# Substitutions in a nanobody against an HNH domain-containing protein

Target, an HNH domain-containing protein: MRKFTRKPCPSVLLEPFSKANQSPKWIVYGDRYEKQTNRTYYNYPQINREKLNHLIFPTLIAQTDNHCSYCDGFPLMSADETIDHFKPKSKFPLEVCSWENLYIACAHCQKVKGDKFDILLLRPDELSYDFDAYYFYDFTEHEIRILPNLSIDKLERAEKTDEILDFNHKAMVESRRQSYDGFIDKPNYPKNKLKHRFIFQ

Starting nanobody, numbered sequentially along the chain: QVQLQESGGGLVQPGGSLRLSCAASGFTVSDALMSWVRQAPGEGREWVSSITTRDGSTYYADSVKGRFTIARDNVKNTLYLLMDSLKSDDTAVYYCARIDVWDPDNVSWGQGTQVTVSS

Predicted structure:
């Protein structure tokens, strides 16, 4: 995962639900969703005829420069299918509109993560996270490797994150190889348009 | 009939602590989204904290995070706000609110309790 800095929560999530209900919109939306009997999907509410996911999407893509939060894949094409719930909505329905729980992610990373969660998971936006603090890149196999001699706490987090996000899935290894080969061929190509930018650090 | 009664406000010095209580009747506090909202003199109402139904997840405004704790006692049917490290900016009338989950514009209020933080 490439480190990024989380932007301030979009005001649309924090504004009062109504004059009568001063609770932030995101809290009310989470409480409503928790009461639903079927939680296989979340139907984002509309605010002034705009879907909530479309209102927050510009902030999410600005955080990662339109890259997947987990694999750093590029580009991501749609607000409708690219918002991941870090704590899965099936298990944490109250967090469905929590800003700190919302990440932009590609379809592959969302599928391999599924509804899995562990408190040990690394977040790419936590202050202490950096790729080089936990991992290194194997340029022979194009695999992400855990650093030797990590403290027990760091090792457990690195291993759990790799397990849940399946960093070395065959398709992902091939995607990183192609990005590396493309960079070697054109080293002056803009880095913000490359996939898997953490390999070019 | 839904009723909410706040108590525990008062005059306190900066850095002091207070515990606000909200005695509820006519409903079970764990079956509603419960909130604390405050209003300073000459200002609009400001959301302070909420506790959700069922699992009791807690949320705080940035201005009070780390200093205030919302809690409930389901046996006494009472909501609490534990306020530590009080500042002059915390001076307000504090209201307990019950929000209907199925109709979130249906809010029941208490009469409020005055908190004054002054040196």
């Amino acid at each position: 995962m490439r480190k990024f800095t989380r932007k301030p929560c979009p005001s649309v999530l924090l504004e009062p639900f109504s004059k009568a209900n001063q609770s932030p919109k995101w809290i009310v939306y989470g409480d409503r969703y928790e009461k639903q009997t079927n939680r296989t999907y979340y139907n984002y509410p509309q605010i002034n005829r705009e879907k909530l996911n479309h209102l927050i999407f510009p902030t999410l893509i600005a955080q990662t420069d339109n890259h997947c939060s987990y694999c750093d894949g590029f580009p991501l094409m749609s607000a409708d299918e690219t918002i991941d719930h870090f704590k899965p909505k099936s298990k944490f329905p109250l967090e469905v509109c929590s800003w700190e729980n919302l990440y932009i992610a590609c379809a592959h990373c969302q599928k391999v993560k599924g509804d899995k969660f562990d408190i040990l998971l690394l977040r790419p936006d936590e202050l202490s996270y950096d790729f080089d603090a936990y991992y290194f890149y194997d340029f022979t196999e194009h695999e992400i490797r855990i650093l030797p001699n990590l403290s027990i706490d760091k090792l457990e987090r690195a291993e759990k994150t790799d397990e849940i996000l399946d960093f070395n899935h065959k398709a992902m290894v091939e995607s990183r190889r192609q990005s590396y080969d493309g960079f070697i061929d054109k080293p002056n190509y803009p880095k913000n348009k490359l996939k898997h930018r953490f390999i070019f650090q | 009939q839904v009723q909410l009664q706040e108590s525990g406000g008062g005059l306190v010095q900066p850095g002091g602590s207070l515990r606000l209580s909200c005695a509820a009747s006519g409903f079970t506090v764990s079956d509603a989204l419960m909130s604390w909202v405050r209003q300073a003199p000459g200002e609009g109402r400001e959301w302070v904290s909420s506790i959700t139904t069922r699992d009791g997840s807690t949320y705080y405004a940035d201005s009070v995070k780390g200093r205030f704790t919302i809690a409930r006692d389901n046996v006494k049917n009472t909501l609490y706000l534990l306020m530590d490290s009080l500042k002059s900016d915390d001076t307000a009338v504090y209201y307990c609110a019950r929000i209907d989950v199925w109709d979130p514009d249906n809010v029941s209020w208490g009469q409020g309790t005055q908190v004054t933080v002054s040196s």

All structures and binding effects described here were computed rather than measured.

## W102Y

With W102Y in CDR3, the binder was predicted to perform like the starting design. Trp102 had rested against target Lys35, whereas the smaller ring of Tyr102 found no stable partner. The tryptophan contact therefore seemed to contribute little. The starting design remained the current lead.

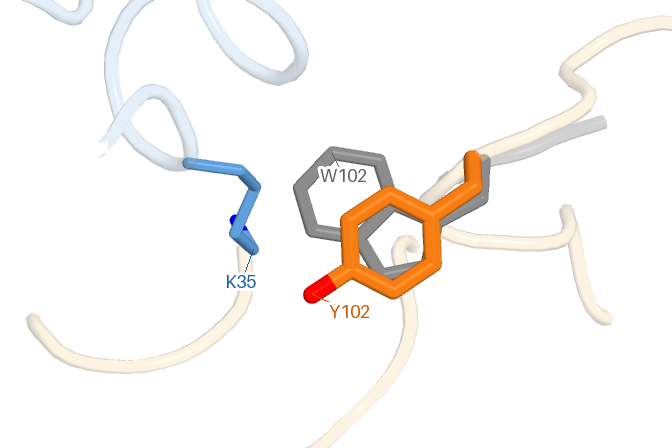
W102Y beside target Lys35, with the old side chain in gray, the new one in orange and the target in blue. Each close-up shows one of several predicted models, with close polar atoms joined by dashes; the text follows the consensus of the predictions, so the two can differ.

## D55S

Judged against the current lead, the D55S variant had a firmer predicted hold on the target. Asp55, in CDR2, had only grazed target Leu94, while Ser55 formed a hydrogen bond with target Glu34. Binder Leu33 also gained packing against target Asp31, although binder Arg54 lost its salt bridge to Glu34. A small neutral hydroxyl group plausibly suited the acidic glutamate better than another negative charge did. D55S was carried forward.

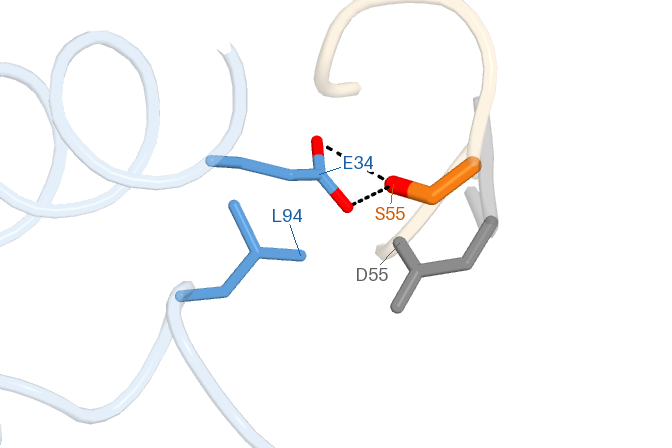
D55S with target Glu34 and Leu94.

## I99H

When the binder took on I99H in CDR3, the result was a large predicted loss of binding. Ile99 had packed against target Asn21, and His99 kept that packing while adding a hydrogen bond to the same residue. The contacts alone did not explain the loss, though a polar ring may have been costly to accommodate in place of an aliphatic chain. Ile99 was retained.

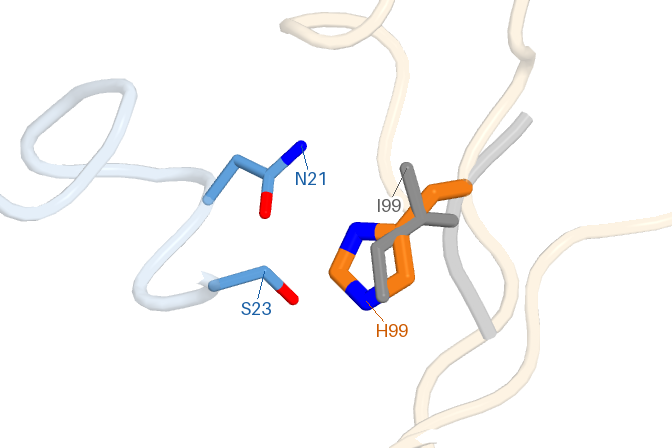
I99H with target Asn21 and Ser23.

## P104F

Under the P104F substitution in CDR3, the modelled interaction was disfavored. Phe104 preserved the proline's packing against target Phe17, Val28 and Arg32 and its backbone hydrogen bond to target Asn21, and it also reached target Asp31. However, binder Leu33 lost contact with Asp31, and binder Ser55 lost its hydrogen bond to target Glu34. The larger ring may have gained its contact at the expense of the other loops. Pro104 stayed.

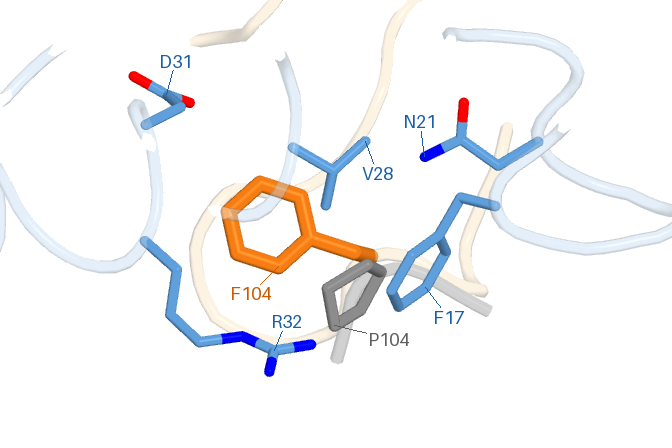
P104F with target Phe17, Asn21, Val28, Asp31 and Arg32.

## Y59L

Y59L, in CDR2, was computed to be strongly unfavorable. Tyr59 had lain against both Trp26 and Ile27 in a target helix, but Leu59 reached only Ile27. Aromatic rings offer a broad, flat packing surface, which the shorter leucine apparently could not replace. The substitution was discarded.

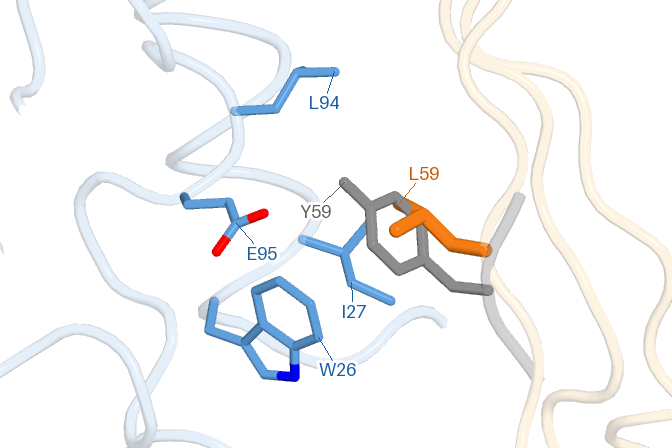
Y59L with target Trp26, Ile27, Leu94 and Glu95.

## T53Y

The binder carrying T53Y in CDR2 was predicted to underperform the current lead. In the lead, Thr53 packed against target Lys35 and formed hydrogen bonds to target Asp31 through both its backbone and its side chain. Tyr53 kept the packing and the backbone bond but lost the side-chain bond, probably because its hydroxyl group lay too far from the main chain. Thr53 was kept.

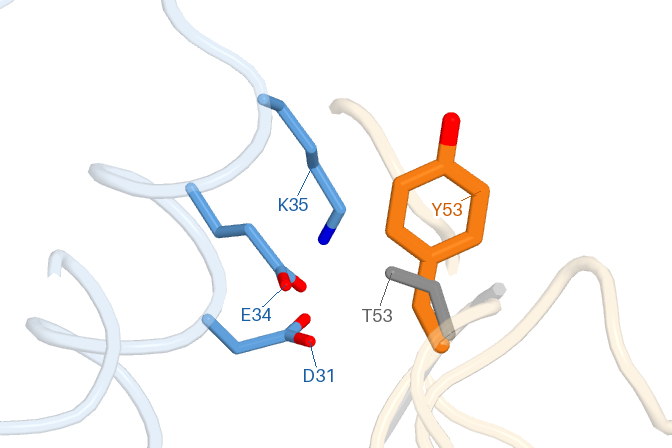
T53Y with target Asp31, Glu34 and Lys35.

## S55Y

Compared with the current lead, the S55Y variant had a much looser predicted grip. The hydrogen bond from Ser55 to target Glu34 gave way to simple packing by Tyr55, and binder Leu33 no longer touched target Asp31. The bulky ring seemed unable to place its hydroxyl group where serine had. The lead kept Ser55.

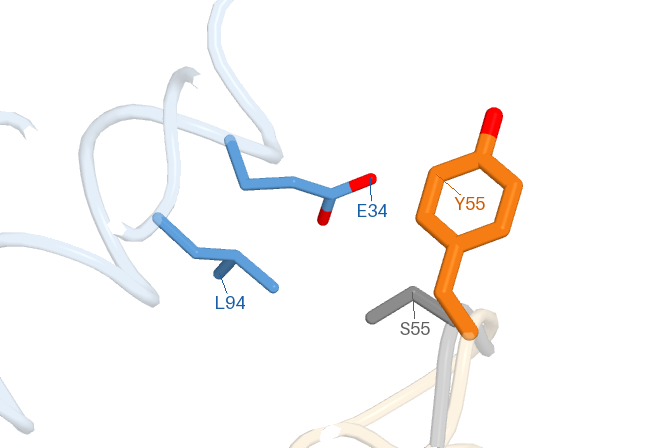
S55Y with target Glu34 and Leu94.

## S55R

Introducing S55R led to a loss of predicted binding. Although arginine can pair with glutamate, Arg55 made no persistent contact to replace the serine's hydrogen bond with target Glu34. Binder Leu33 and Thr52 lost their packing against target Asp31 and Leu94, respectively, and binder Arg54 came near the similarly charged target Lys35. Size and geometry appeared to matter more here than complementary charge, and Ser55 again remained.

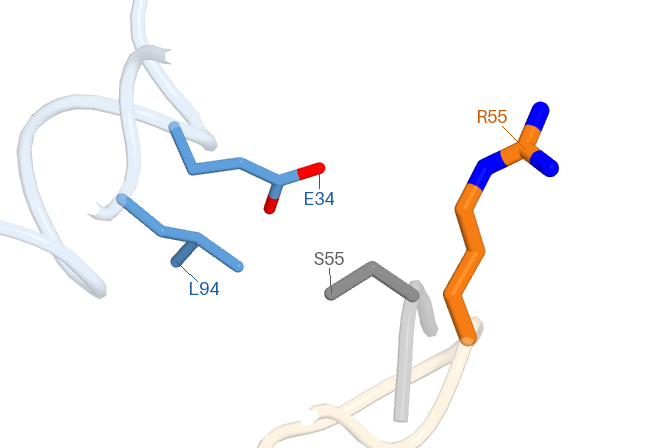
S55R with target Glu34 and Leu94.

## L33I

With L33I in CDR1, the computed interaction was heavily disfavored. Leu33 had packed against target Asp31, but the isoleucine variant could not be placed reliably on the target, so its contacts offered no explanation. Moving the side-chain branch closer to the backbone may have disturbed the loop, though this was only conjecture. Leu33 was retained.

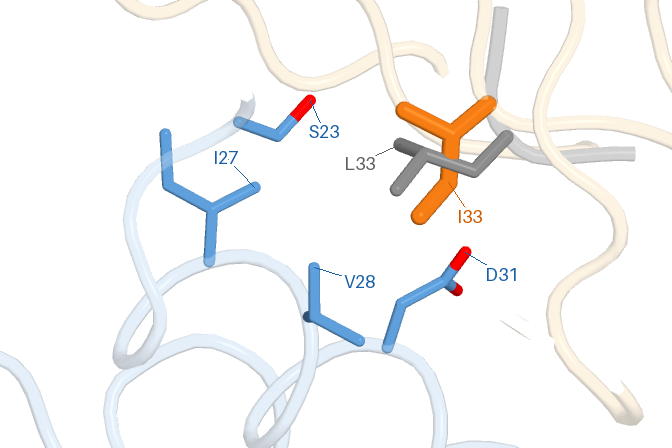
L33I with target Ser23, Ile27, Val28 and Asp31.

## S57T

S57T, in CDR2, was predicted to be favorable. Ser57 had only brushed Leu94 in a target loop, whereas Thr57 packed against it, with no other contacts changing. Threonine keeps the hydroxyl group of serine and adds a methyl group, which probably supplied the nonpolar surface needed to meet the leucine. S57T joined D55S in the current lead.

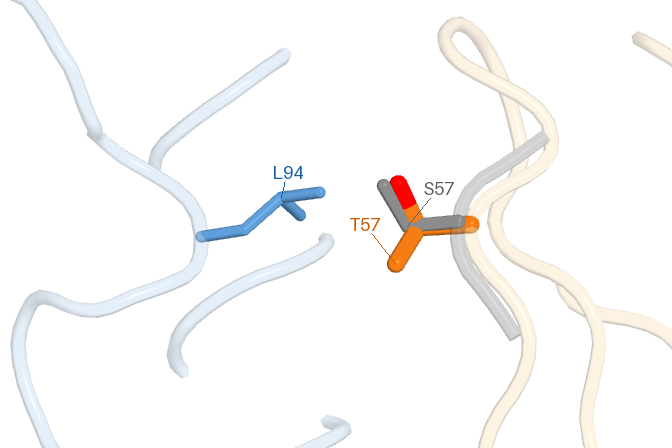
S57T with target Leu94.

## Y59I

With Y59I, the binder was predicted to fall far short of the current lead. Ile59 still touched target Trp26 and Ile27, as Tyr59 had, so the identity of the partners did not account for the difference. Taken with Y59L, the result suggested that this site needed the size or aromatic character of tyrosine, and that hydrophobicity alone was insufficient. Tyr59 stayed.

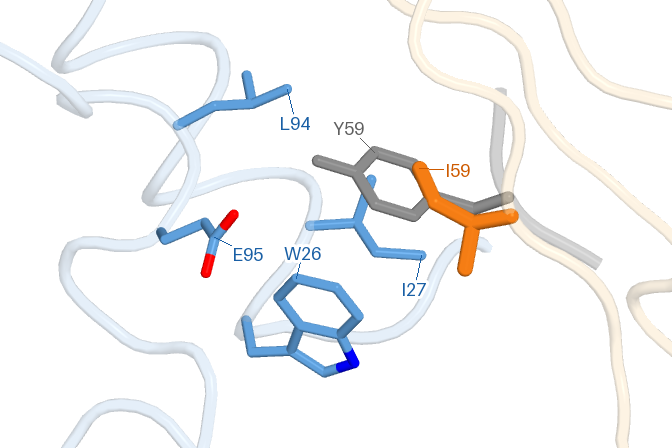
Y59I with target Trp26, Ile27, Leu94 and Glu95.

## S55D

Set against the current lead, the S55D variant held the target more loosely in the prediction. The restored aspartate gave up the hydrogen bond to target Glu34 and merely skimmed target Leu94. Binder Thr53 lost its hydrogen bonds to target Asp31, and binder Arg54 lost its bond to the Glu34 backbone, although binder Leu33 gained packing against target Ile27. This agreed with the inference that negative charge at position 55 was unwelcome near the acidic helix. Ser55 was kept.

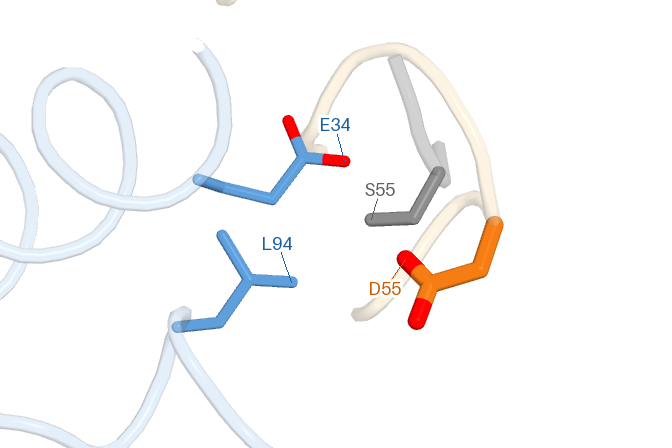
S55D with target Glu34 and Leu94.

## I99L

When the binder took on I99L, predicted binding was essentially unchanged. Leu99 packed against target Asn21, as Ile99 had. Binder Ser50 gained a hydrogen bond to target Ser23, and binder Arg54 and Val101 gained packing against target Lys35 and Val28, respectively. In exchange, Val101 left Lys35, and binder Pro104 lost its Val28 contact and its backbone bond to Asn21. These shifts appeared to balance, and the lead kept Ile99.

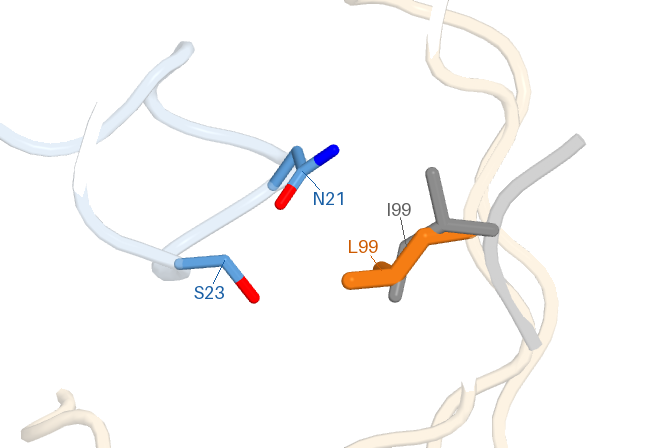
I99L with target Asn21 and Ser23.

## I99Y

Under the I99Y substitution, the modelled interaction was strongly disfavored. Tyr99 still packed against target Asn21, and binder Thr53 gained a hydrogen bond to target Glu34. Binder Arg54 moved away from the like charge of target Arg39 but lost its bond to the Glu34 backbone, while binder Val101 lost contact with target Arg32. Since histidine had also fared badly and leucine had been tolerated, the position seemed poorly suited to polar rings. Ile99 remained.

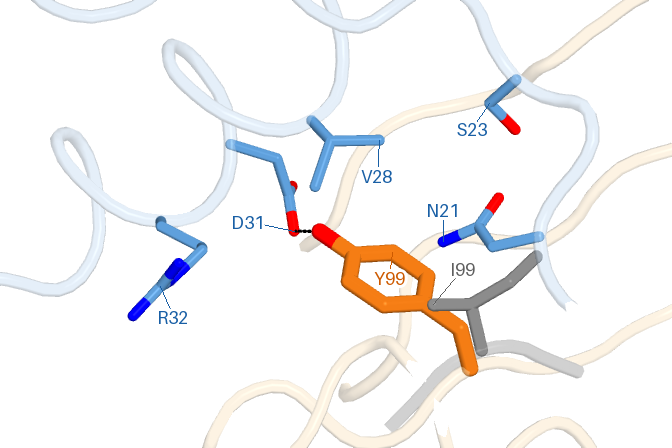
I99Y with target Asn21, Ser23, Val28, Asp31 and Arg32.

## P104I

P104I was computed to be highly unfavorable. Ile104 maintained the proline's packing against target Phe17 and Val28, but lost the contact with target Arg32 and the backbone hydrogen bond to target Asn21. That bond had also disappeared in I99L without a net penalty, so it was unlikely to be the whole explanation. A beta-branched residue may have altered the shape of CDR3. Pro104 was retained.

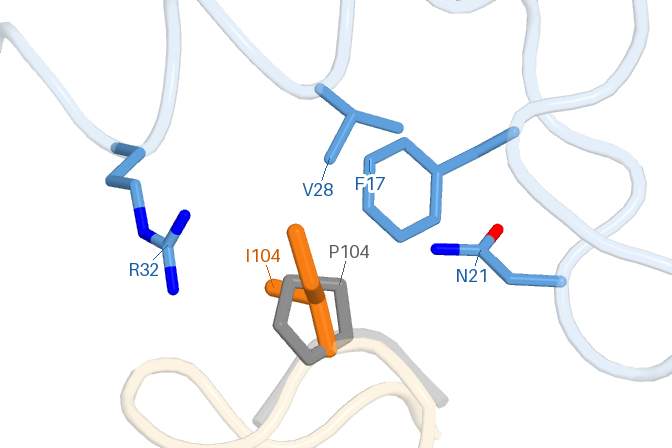
P104I with target Phe17, Asn21, Val28 and Arg32.

## S50N

The binder carrying S50N in CDR2 was predicted to outperform the current lead. Ser50 had scarcely reached target Ser23, whereas Asn50 formed a hydrogen bond with it and packed against target Ile27. Binder Ser35 lost its own bond to Ser23, so the longer amide effectively took over that partner, and the gain may have come from the added packing or better bond geometry. S50N was carried forward with D55S and S57T.

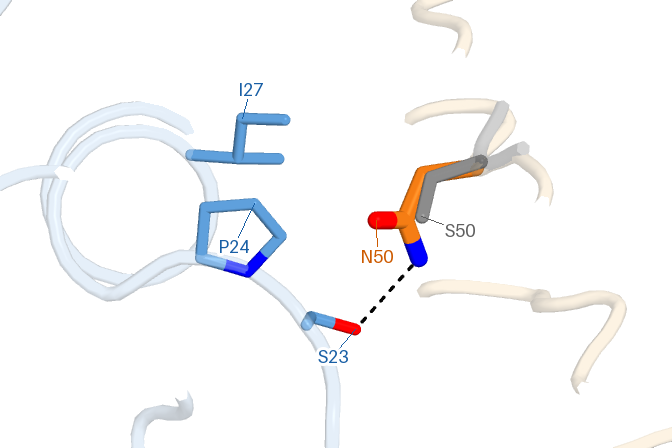
S50N with target Ser23, Pro24 and Ile27.

## P104Y

Judged against the current lead, the predicted hold of the P104Y variant was neither firmer nor looser. Tyr104 kept the proline's contacts with target Phe17, Asn21 and Val28. It also packed against target Asp31 and Arg32, forming hydrogen bonds to the former and to the backbone of the latter. Meanwhile, binder Thr53 lost its bonds to Asp31, and binder Leu33 lost its packing against Val28. The new polar contacts, which phenylalanine had lacked, may have just repaid this disruption. The lead kept Pro104.

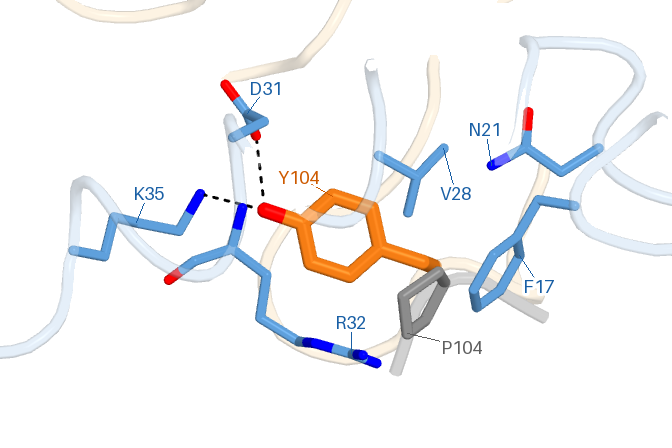
P104Y with target Phe17, Asn21, Val28, Asp31, Arg32 and Lys35.

## D105M

Introducing D105M in CDR3 produced no appreciable change in predicted binding. The hydrogen bond from Asp105 to target Ser18 was replaced by packing of Met105 against target Phe17 and Ser18. Binder Arg54 approached the like charge of target Lys35, and binder Thr53 stopped packing against that lysine. The new nonpolar contact apparently offset the losses, and the substitution was not adopted.

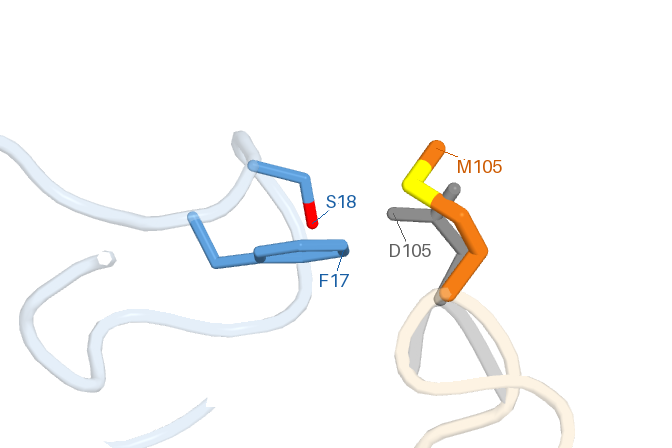
D105M with target Phe17 and Ser18.

## S50N+D55S+S57T

The best design overall was S50N+D55S+S57T, with all three substitutions in CDR2. It was predicted to bind far better than the starting nanobody, and its interface was modelled with confidence.

Final sequence: QVQLQESGGGLVQPGGSLRLSCAASGFTVSDALMSWVRQAPGEGREWVSNITTRSGTTYYADSVKGRFTIARDNVKNTLYLLMDSLKSDDTAVYYCARIDVWDPDNVSWGQGTQVTVSS

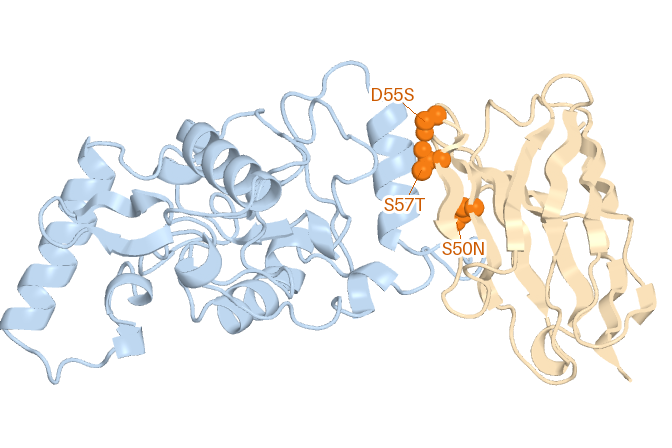
The whole final complex, with the target in pale blue, the binder in pale orange and the side chains of S50N+D55S+S57T as orange spheres.

## What the predictions favored for this target

The predictions favored compact, neutral side chains in CDR2 that were just long enough to reach their partners. These were an amide at position 50 for target Ser23 and Ile27, small hydroxyl residues at 53 and 55 for target Asp31 and Glu34, and threonine at 57 for target Leu94. They also favored keeping the aromatic Tyr59 against target Trp26 and Ile27, and Leu33 of CDR1 against target Val28 and Asp31.

In CDR3, the preferred residues were isoleucine or leucine at 99, beside target Asn21, and proline or tyrosine at 104, against target Phe17 and Val28. Binder positions 102 and 105 each tolerated the one alternative tried. Framework residues Val37, Arg45 and Trp47 packed against the target loop around Gln22, although their importance was not tested.

The changes to avoid, according to the predictions, were bulk or charge at binder position 55, tyrosine at 53, an aliphatic chain at 59, polar rings at 99, isoleucine at 33 or 104, and phenylalanine at 104. An added contact did not guarantee better predicted binding, particularly when it came with the loss of contacts in neighboring loops.